# Engineering an antibody Fv against a Haloprofundus DUF7344 domain-containing protein

The target, a DUF7344 domain-containing protein from Haloprofundus: MTQYSHKFALKRSRATELTATEYHRLHASKQRRTALDVLESRNPPVDLEELAAAIAARAEGMGTADDEAIDRIALRLHHAHLPMMADLGVIDYDPDVKSVEFCPRRSDSRTT

The starting Fv, with heavy (H:) and light (L:) chains each numbered sequentially: VH: QVQLQQPGAELVKPGASVKLSCKASGYTFTDRAIHWVKQRPGHGLEWIGEIDLEKDEINYNEKIQKKATLTADKSSSTAFMQLSSLTSEDSAVYYCARSKSYKYLDVWGAGTTVTVSS VL: DILLTQSPAILSVSPGERVSFSCRASQSVGSKLHWYQQRTNGSPRLLIKYADILSSGIPSRFSGSGSGTDFTLSINSVESEDIANYYCQQHQQLPLTFGSGTKLEIK

Predicted structure:
């Protein structure tokens, strides 16, 4: 708990300290921008299949998605997007459990 | 056209067994899982189990006294559920339904009405 | 097991009215909550997957919302063909479980 809490706090701090280059790289992908929006609206943990389904449904504004689209997006998230976002410190992704355990932007945007 | 075909009715005696069939068409049978769902009159839907034909895995509802054995014949694209030691509590409509990696049930059969009566 | 509680058991509304169906889970299911329609003498039909995603071919008057433990299915203008039982289902963990259902009646 203490080590996890410290790690969580550090990731929150890093999310607010992105360089301009890191920020632009994070936001260069539509799927990463959509992923961030979904994660801000959900309570962690958010697993890979839930995130992929939400992104698929938002593609081209239809609100629907088939299994093949969800599968393609899940693979891209698992192998590319989520590792990159975790390396930037904006999320905590566990690739074995396939879940996002931490969403610092949502925590930062919530003020009383 | 994706379909799961089930016989309409089965009449069986208490203590006997019955083997229900679910014939798939319109898709690649081995790319999906087949689930079985029980619905008694005046009751909701109860998940019995699944046979995942892609992974060759079977999962049963462990909360229910095991009455079901799930099998499949890939060459005929047919899933089966055998119900054994039947009692009046087993009188119900039994649906087969399919899923993929995600366990929402997107195609359903018409159901087989099993009546257990002496 | 994850218990899904649907309320009310019966909804009775007039054509064109908005109606909402409630499903509450005994523990968090994230967004792994799906909705089915079952007309009299029919099989269940998938309406909504992952809480808020319309299944293919489902009219846009249907919508879903919620995450975690509290979920809502809505019809924004009820039509006579919507007379049916509505069930929620979770796949967060095995066994898959269904709610007890809500019957929609048209006055």
């Amino acid at each position: 708990m203490t080590q996890y809490s410290h790690k969580f706090a550090l990731k929150r701090s890093r999310a607010t300290e992105l360089t301009a280059t890191e920020y632009h790289r994070l936001h260069a992908s539509k799927q990463r921008r959509t992923a961030l929006d979904v994660l801000e609206s959900r309570n962690p943990p958010v697993d890979l299949e839930e995130l992929a389904a939400a992104i698929a449904a938002r593609a081209e504004g239809m609100g629907t998605a088939d299994d093949e689209a969800i599968d393609r997006i899940a693979l891209r998230l698992h192998h590319a997007h989520l590792p990159m976002m975790a390396d930037l410190g904006v999320i905590d992704y566990d690739p074995d459990v396939k879940s996002v355990e931490f969403c610092p932007r949502r925590s930062d945007s919530r003020t009383t | 056209q994706v379909q799961l075909q089930q016989p309409g009715a089965e009449l069986v005696k208490p203590g006997a067994s019955v083997k229900l069939s679910c014939k798939a068409s319109g898709y690649t049978f081995t790319d999906r899982a087949i689930h079985w769902v029980k619905q008694r009159p005046g009751h909701g839907l109860e998940w019995i189990g699944e046979i995942d034909l892609e992974k060759d895995e079977i999962n049963y509802n462990e909360k229910i006294q095991k009455k079901a054995t799930l099998t499949a014949d890939k060459s005929s694209s047919t899933a089966f559920m055998q119900l054994s030691s039947l009692t009046s509590e087993d009188s119900a409509v039994y649906y087969c339904a399919r899923s993929k990696s995600y366990k929402y049930l997107d195609v359903w059969g018409a159901g087989t009405t099993v009546t257990v009566s002496s | 097991d994850i218990l899904l509680t649907q309320s009310p058991a019966i909804l009775s509304v007039s054509p064109g009215e908005r109606v909402s169906f409630s499903c509450r889970a005994s523990q968090s299911v994230g967004s792994k909550l799906h909705w089915y329609q079952q007309r009299t003498n029919g099989s269940p039909r998938l309406l909504i997957k992952y809480a808020d995603i319309l299944s293919s071919g489902i009219p846009s008057r249907f919508s879903g919302s919620g995450s975690g433990t509290d979920f809502t299915l809505s019809i924004n203008s009820v039509e006579s063909e919507d007379i049916a039982n509505y069930y929620c289902q979770q796949h967060q963990q095995l066994p898959l479980t269904f709610g007890s259902g809500t019957k929609l009646e048209i006055k």

All structures and effects on binding described here are plausible computed estimates, not measurements.

## Step 1: L:G30A and L:S31V

These CDR-L1 swaps are predicted to destabilize the complex severely compared with the reference, the best design so far and at this point the starting Fv. L:G30 only grazes the target's E50, but L:S31 hydrogen-bonds to R42 and E50 (unprefixed residues are always the target's). Valine lacks serine's hydroxyl, a possible cause, although the variant cannot be placed reliably on the target.

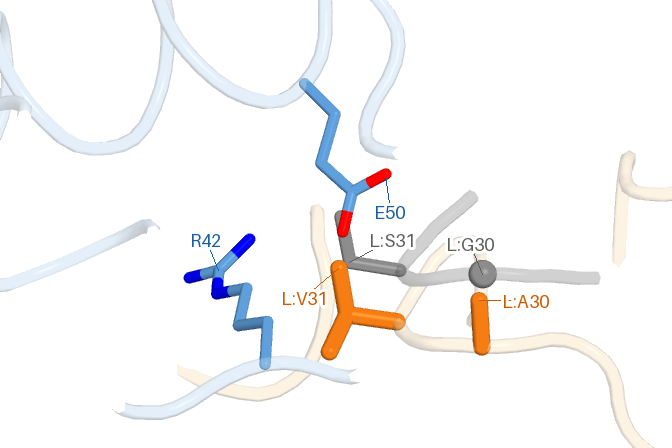
L:S31V and L:G30A near R42 and E50, with old side chains gray, new ones orange and target residues blue. Each close-up shows one of several predicted models, with close polar atoms joined by dashes; only those that persist from model to model count as bonds in the text.

## Step 2: L:K32T and L:I53Q

The modelled interface deteriorates sharply. In the reference, L:K32 of CDR-L1 forms salt bridges with D47 and E49, while L:I53 of CDR-L2 rests against A53, A57 and T64. Threonine removes a positive charge, and glutamine brings a polar group to a largely nonpolar patch. Either could explain why no dependable pose emerges.

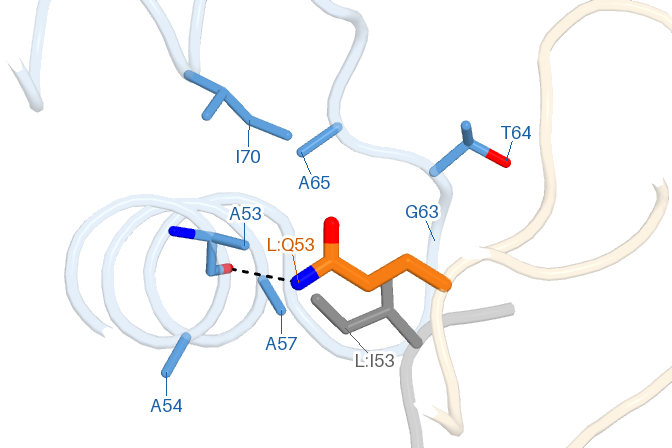
L:I53Q beside A53, A57 and T64.

## Step 3: H:K100L and L:I53M

This pair is also predicted to destabilize the complex greatly, leaving its arrangement uncertain. Leucine cannot make the salt bridge that H:K100, in CDR-H3, forms with D71. Methionine keeps L:53 hydrophobic but changes its shape, so poorer packing may contribute too.

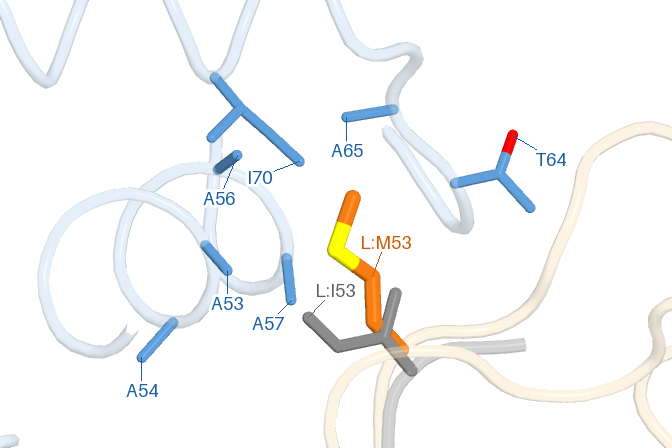
L:I53M beside A53, A57 and T64.

## Step 4: H:Y102H and L:G30V

With these swaps the modelled interface deteriorates badly. H:Y102 of CDR-H3 lies against E49 and I70 and hydrogen-bonds to D71, which the shorter histidine may not reach. Valine adds bulk where L:G30 skims E50. Without a trustworthy pose, the two effects cannot be separated.

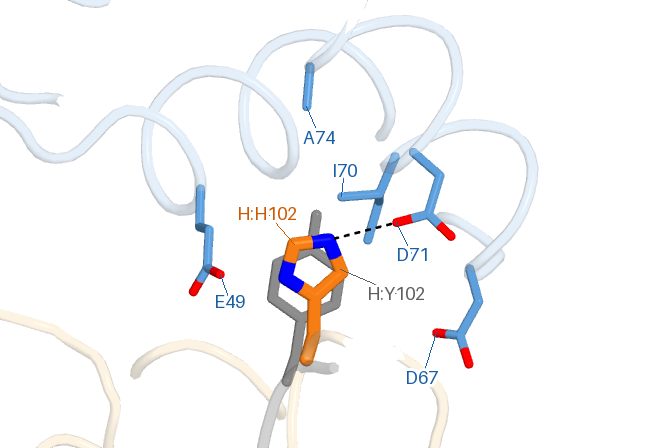
H:Y102H near E49, I70 and D71.

## Step 5: L:G30D and L:I53D

Introducing these aspartates is predicted to destabilize the complex heavily. One puts negative charge near E50, and the other replaces the isoleucine covering A53 and A57. Repulsion and lost packing are plausible causes, but the pose is again unresolved. The starting Fv remains the reference.

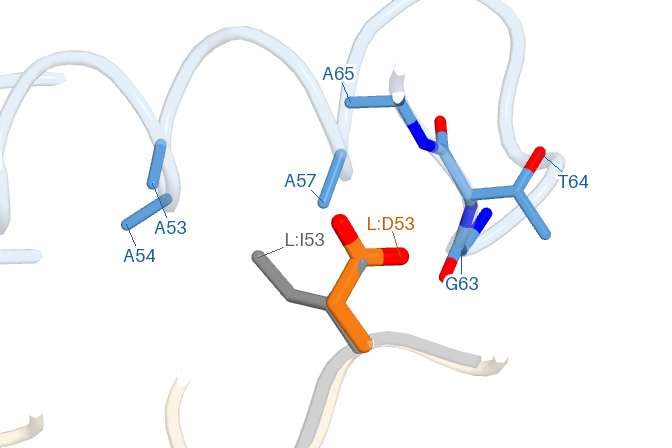
L:I53D laid onto the reference pose, near A53, A57 and T64.

## Step 6: H:Y102E and L:Y50W

The modelled interface is about as good as before, though the pose shifts. H:E102 gives up the tyrosine's contacts and sits against the like-charged D47. In CDR-L2, L:Y50 hydrogen-bonds to E49 and touches A53, whereas L:W50 lies against D47 and E50 and makes a backbone hydrogen bond with R42. Nearby, H:Y104 trades its hydrogen bond to D67 for one to E49. Gains and losses seem to cancel, and neither swap is kept.

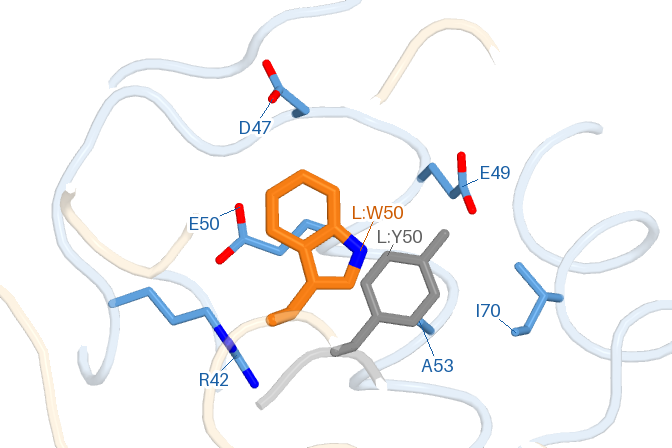
L:Y50W among R42, D47, E49, E50 and A53.

## Step 7: H:D106N and L:K32R

Together these swaps are predicted to stabilize the complex, and the variant becomes the reference. H:D106, in CDR-H3, sits close to the similarly negative D67. Asparagine is about the same size but neutral and only brushes D67, which probably relieves repulsion. L:R32 keeps the salt bridge to D47 but loses the lysine's bridge to E49.

The pose shifts as well. H:Y102 leaves I70 and D71 for D47 and the backbone of K98, and H:Y104 switches from D67 to E49. The gain may come from either swap or from this rearrangement.

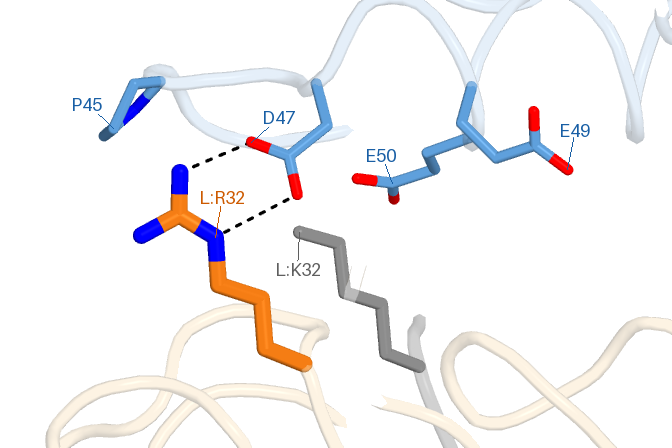
L:K32R near D47, E49 and E50.

## Step 8: H:R98E and L:S55T

Predicted stability is essentially unchanged. Neither arginine nor glutamate at H:98, in CDR-H3, touches the target consistently, and L:T55 in CDR-L2 loses the serine's faint contact with T64. Framework residue L:K49 gains a salt bridge to E49 without evident benefit. Both swapped positions seem peripheral in this pose, and the reference stands.

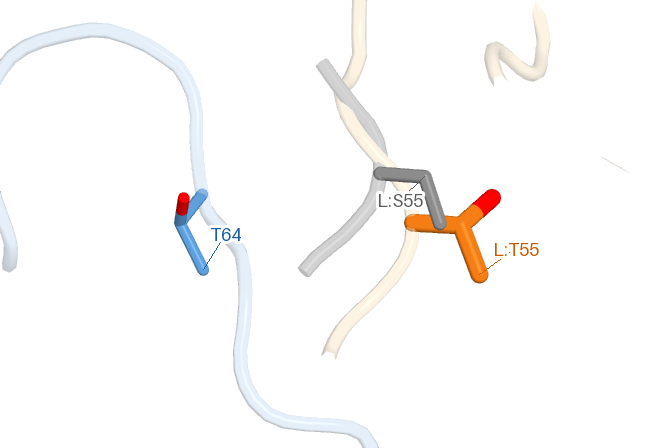
L:S55T beside T64.

## Step 9: H:Y104R and L:S56Y

The modelled interface neither improves nor deteriorates appreciably. In CDR-H3, H:R104 replaces the tyrosine's hydrogen bond and packing at E49 with a salt bridge. In CDR-L2, L:Y56 settles against T64, A65 and D66, which serine hardly reaches. However, L:K49 loses a salt bridge to D67, perhaps offsetting these gains. The swaps are not carried forward.

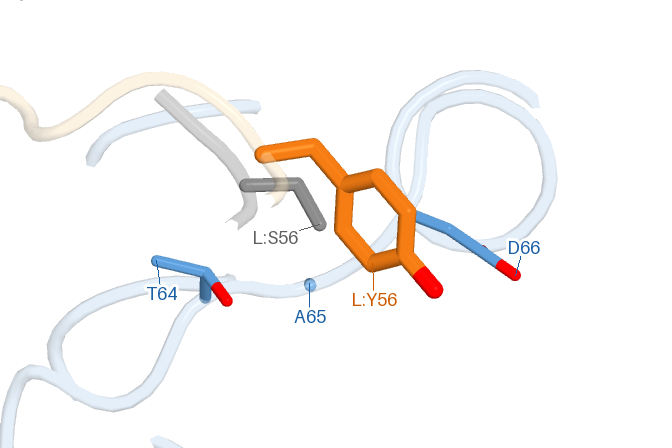
L:S56Y beside T64, A65 and D66.

## Step 10: H:Y102L and L:R32Y

These swaps are predicted to destabilize the complex and are dropped. H:L102 makes no lasting contact, whereas tyrosine lies against D47 and E49 and hydrogen-bonds to the K98 backbone. L:Y32 still touches D47 but cannot form the arginine's salt bridge, and L:Y50 loses its hold on D47 too. Leaving this carboxylate with fewer partners is a likely cost.

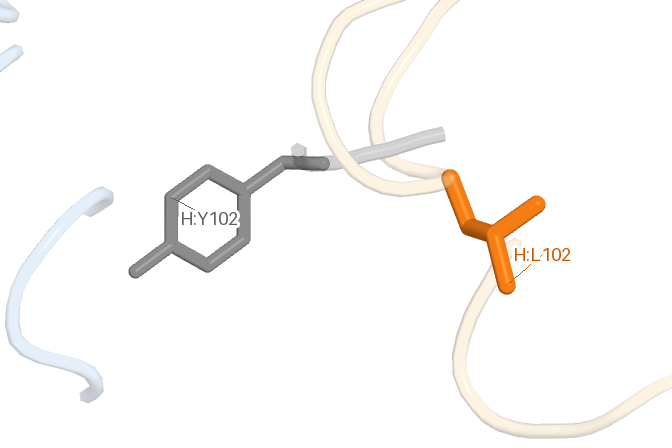
H:Y102L, with the old binder laid onto the new pose and no target residue close enough to draw.

## Step 11: H:K100R and L:G30V

The modelled interface improves, and both swaps enter the reference. H:K100 bridges only to D71, but H:R100 forms salt bridges with E49, D67 and D71. Arginine's long reach and broad guanidinium group appear well suited to this acidic cluster. L:V30 touches P45, a nonpolar contact that glycine lacks. Elsewhere, H:R98 gains a salt bridge to D67 as L:K49 loses one.

L:G30V also appears in step 4, with a different partner and reference, so that loss does not rule out valine here.

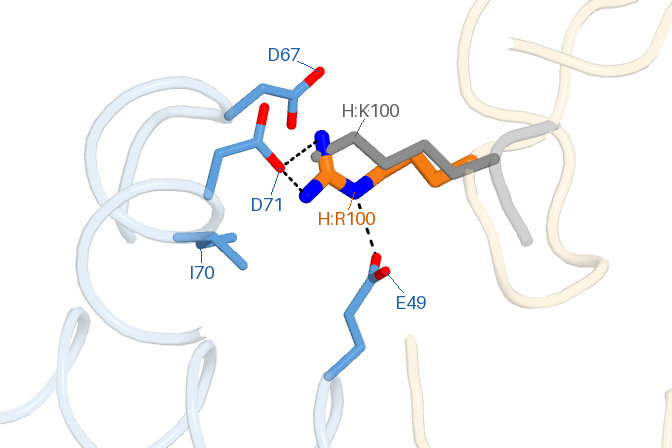
H:K100R among E49, D67, I70 and D71.

## Step 12: H:Y102S and L:S55N

This pair is predicted to stabilize the complex further and gives a new reference. H:S102 gives up the tyrosine's contacts with D47 and K98, but hydrogen-bonds to E49 through both side chain and backbone. A small hydroxyl-bearing residue may let the loop close in on E49 in a way that histidine, glutamate and leucine do not. Consistent with this, H:S101 also bonds to E49, H:R100 reaches I70, and H:R32 of CDR-H1 bridges to D67.

L:N55 merely trades a faint contact with T64 for one with D66. The contacts point toward the serine, though it is not tested alone.

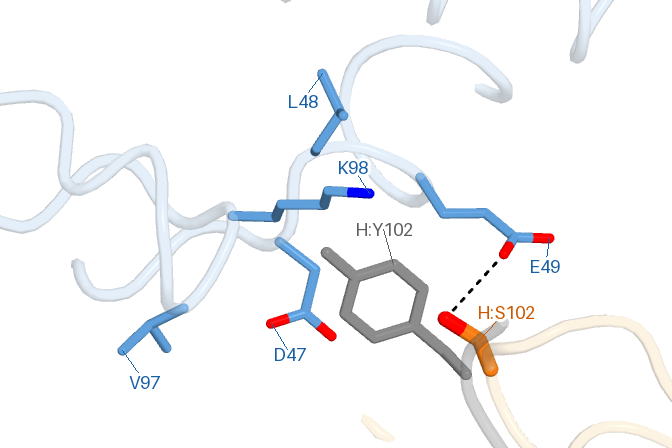
H:Y102S near D47, E49 and K98.

## Step 13: H:Y104V and L:N55Y

Predicted stability holds roughly level, so the reference stays. H:V104 lacks the tyrosine's hydroxyl and scarcely reaches E49, and the contacts just gained by H:S101, H:R100 and H:R32 disappear. In return, L:Y55 hydrogen-bonds to D67, L:K49 bridges to E49, and L:H91 bonds to D47. The light chain seems to make up for what the heavy chain loses.

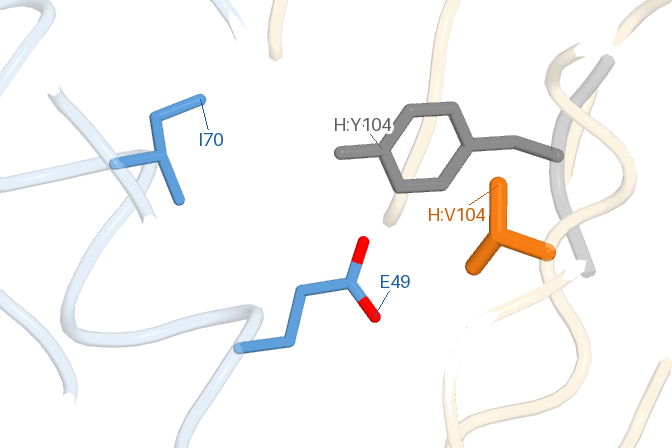
H:Y104V near E49 and I70.

## Step 14: H:R100H and L:R32N

The modelled interface deteriorates, and neither swap is kept. Histidine, shorter and mostly neutral, offers hydrogen bonds to E49 and D71 in place of the arginine's salt bridges. L:N32 loses the bridge to D47 and only skims E50, while H:S102 loses its hydrogen bonds to E49. New salt bridges from H:K103 to D47 and E49 apparently cannot compensate.

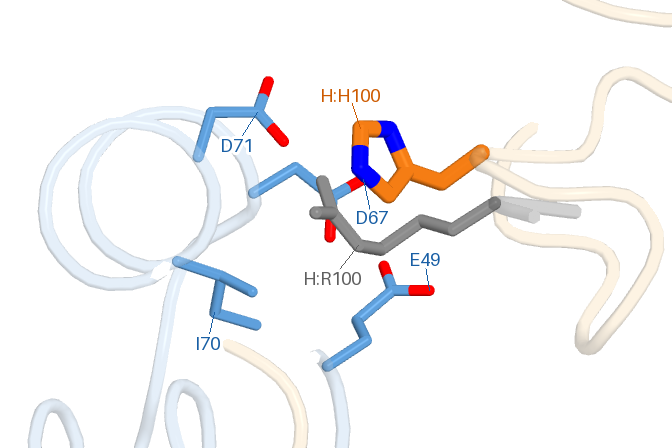
H:R100H among E49, D67, I70 and D71.

## Step 15: L:S31D and L:Y50E

These swaps are predicted to destabilize the complex strongly. L:D31 exchanges the serine's hydrogen bond to E50 for a salt bridge to R42. L:E50 loses the tyrosine's hydrogen bond to D47 and its packing against D47, E49 and E50, and instead brings negative charge close to the target's E50. Lost packing and repulsion probably outweigh the new bridge, a reading that fits the tolerance of aromatic tryptophan in step 6.

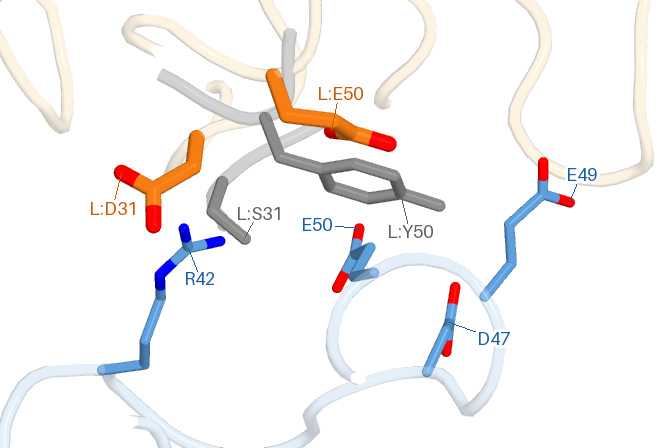
L:Y50E and L:S31D near R42, D47, E49 and E50.

## The resulting design

The best design is the reference from step 12, carrying H:K100R, H:Y102S, H:D106N, L:G30V, L:K32R and L:S55N. Its interface is modelled with confidence, and the complex is predicted to be much more stable than the starting one.

Its sequence: VH: QVQLQQPGAELVKPGASVKLSCKASGYTFTDRAIHWVKQRPGHGLEWIGEIDLEKDEINYNEKIQKKATLTADKSSSTAFMQLSSLTSEDSAVYYCARSRSSKYLNVWGAGTTVTVSS VL: DILLTQSPAILSVSPGERVSFSCRASQSVVSRLHWYQQRTNGSPRLLIKYADILNSGIPSRFSGSGSGTDFTLSINSVESEDIANYYCQQHQQLPLTFGSGTKLEIK

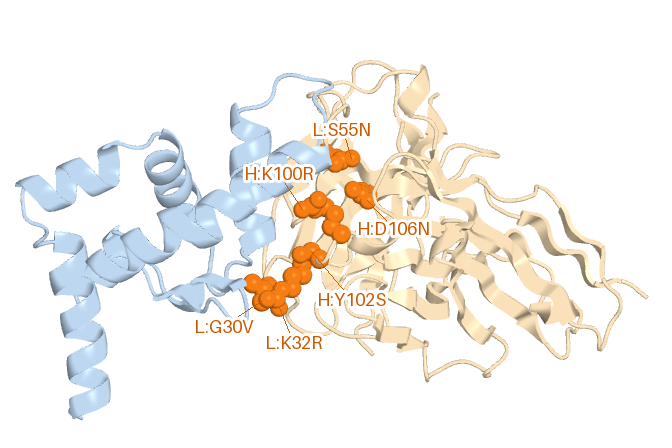
The whole final complex, with the target pale blue, the binder pale orange and side chains that differ from the start as orange spheres.

## What this target wants from a binder

The predictions favor positive charges and hydrogen-bond donors facing the acidic surface formed by D47, E49, E50, D66, D67 and D71. Arginine at H:100 spans E49, D67 and D71, supported at D67 by H:R32 and H:R98. A positive side chain at L:32 pairs with the loop residue D47, and L:K49 pairs with D66. Small polar residues complete the network: serines at H:101 and H:102 for E49, serine at L:31 for E50, and neutral asparagine at H:106 for D67.

They also favor an aromatic ring at L:50 and isoleucine at L:53, against the helical alanines A53 and A54. H:104, L:55 and L:56 appear more tolerant.

The models disfavor neutral replacements at H:100 or L:32, and new carboxylates near the target's E50 or its alanine patch. Acidic residues are not excluded everywhere, since L:D52 pairs with R42. Because every swap is tested with a partner, each of these preferences remains an inference.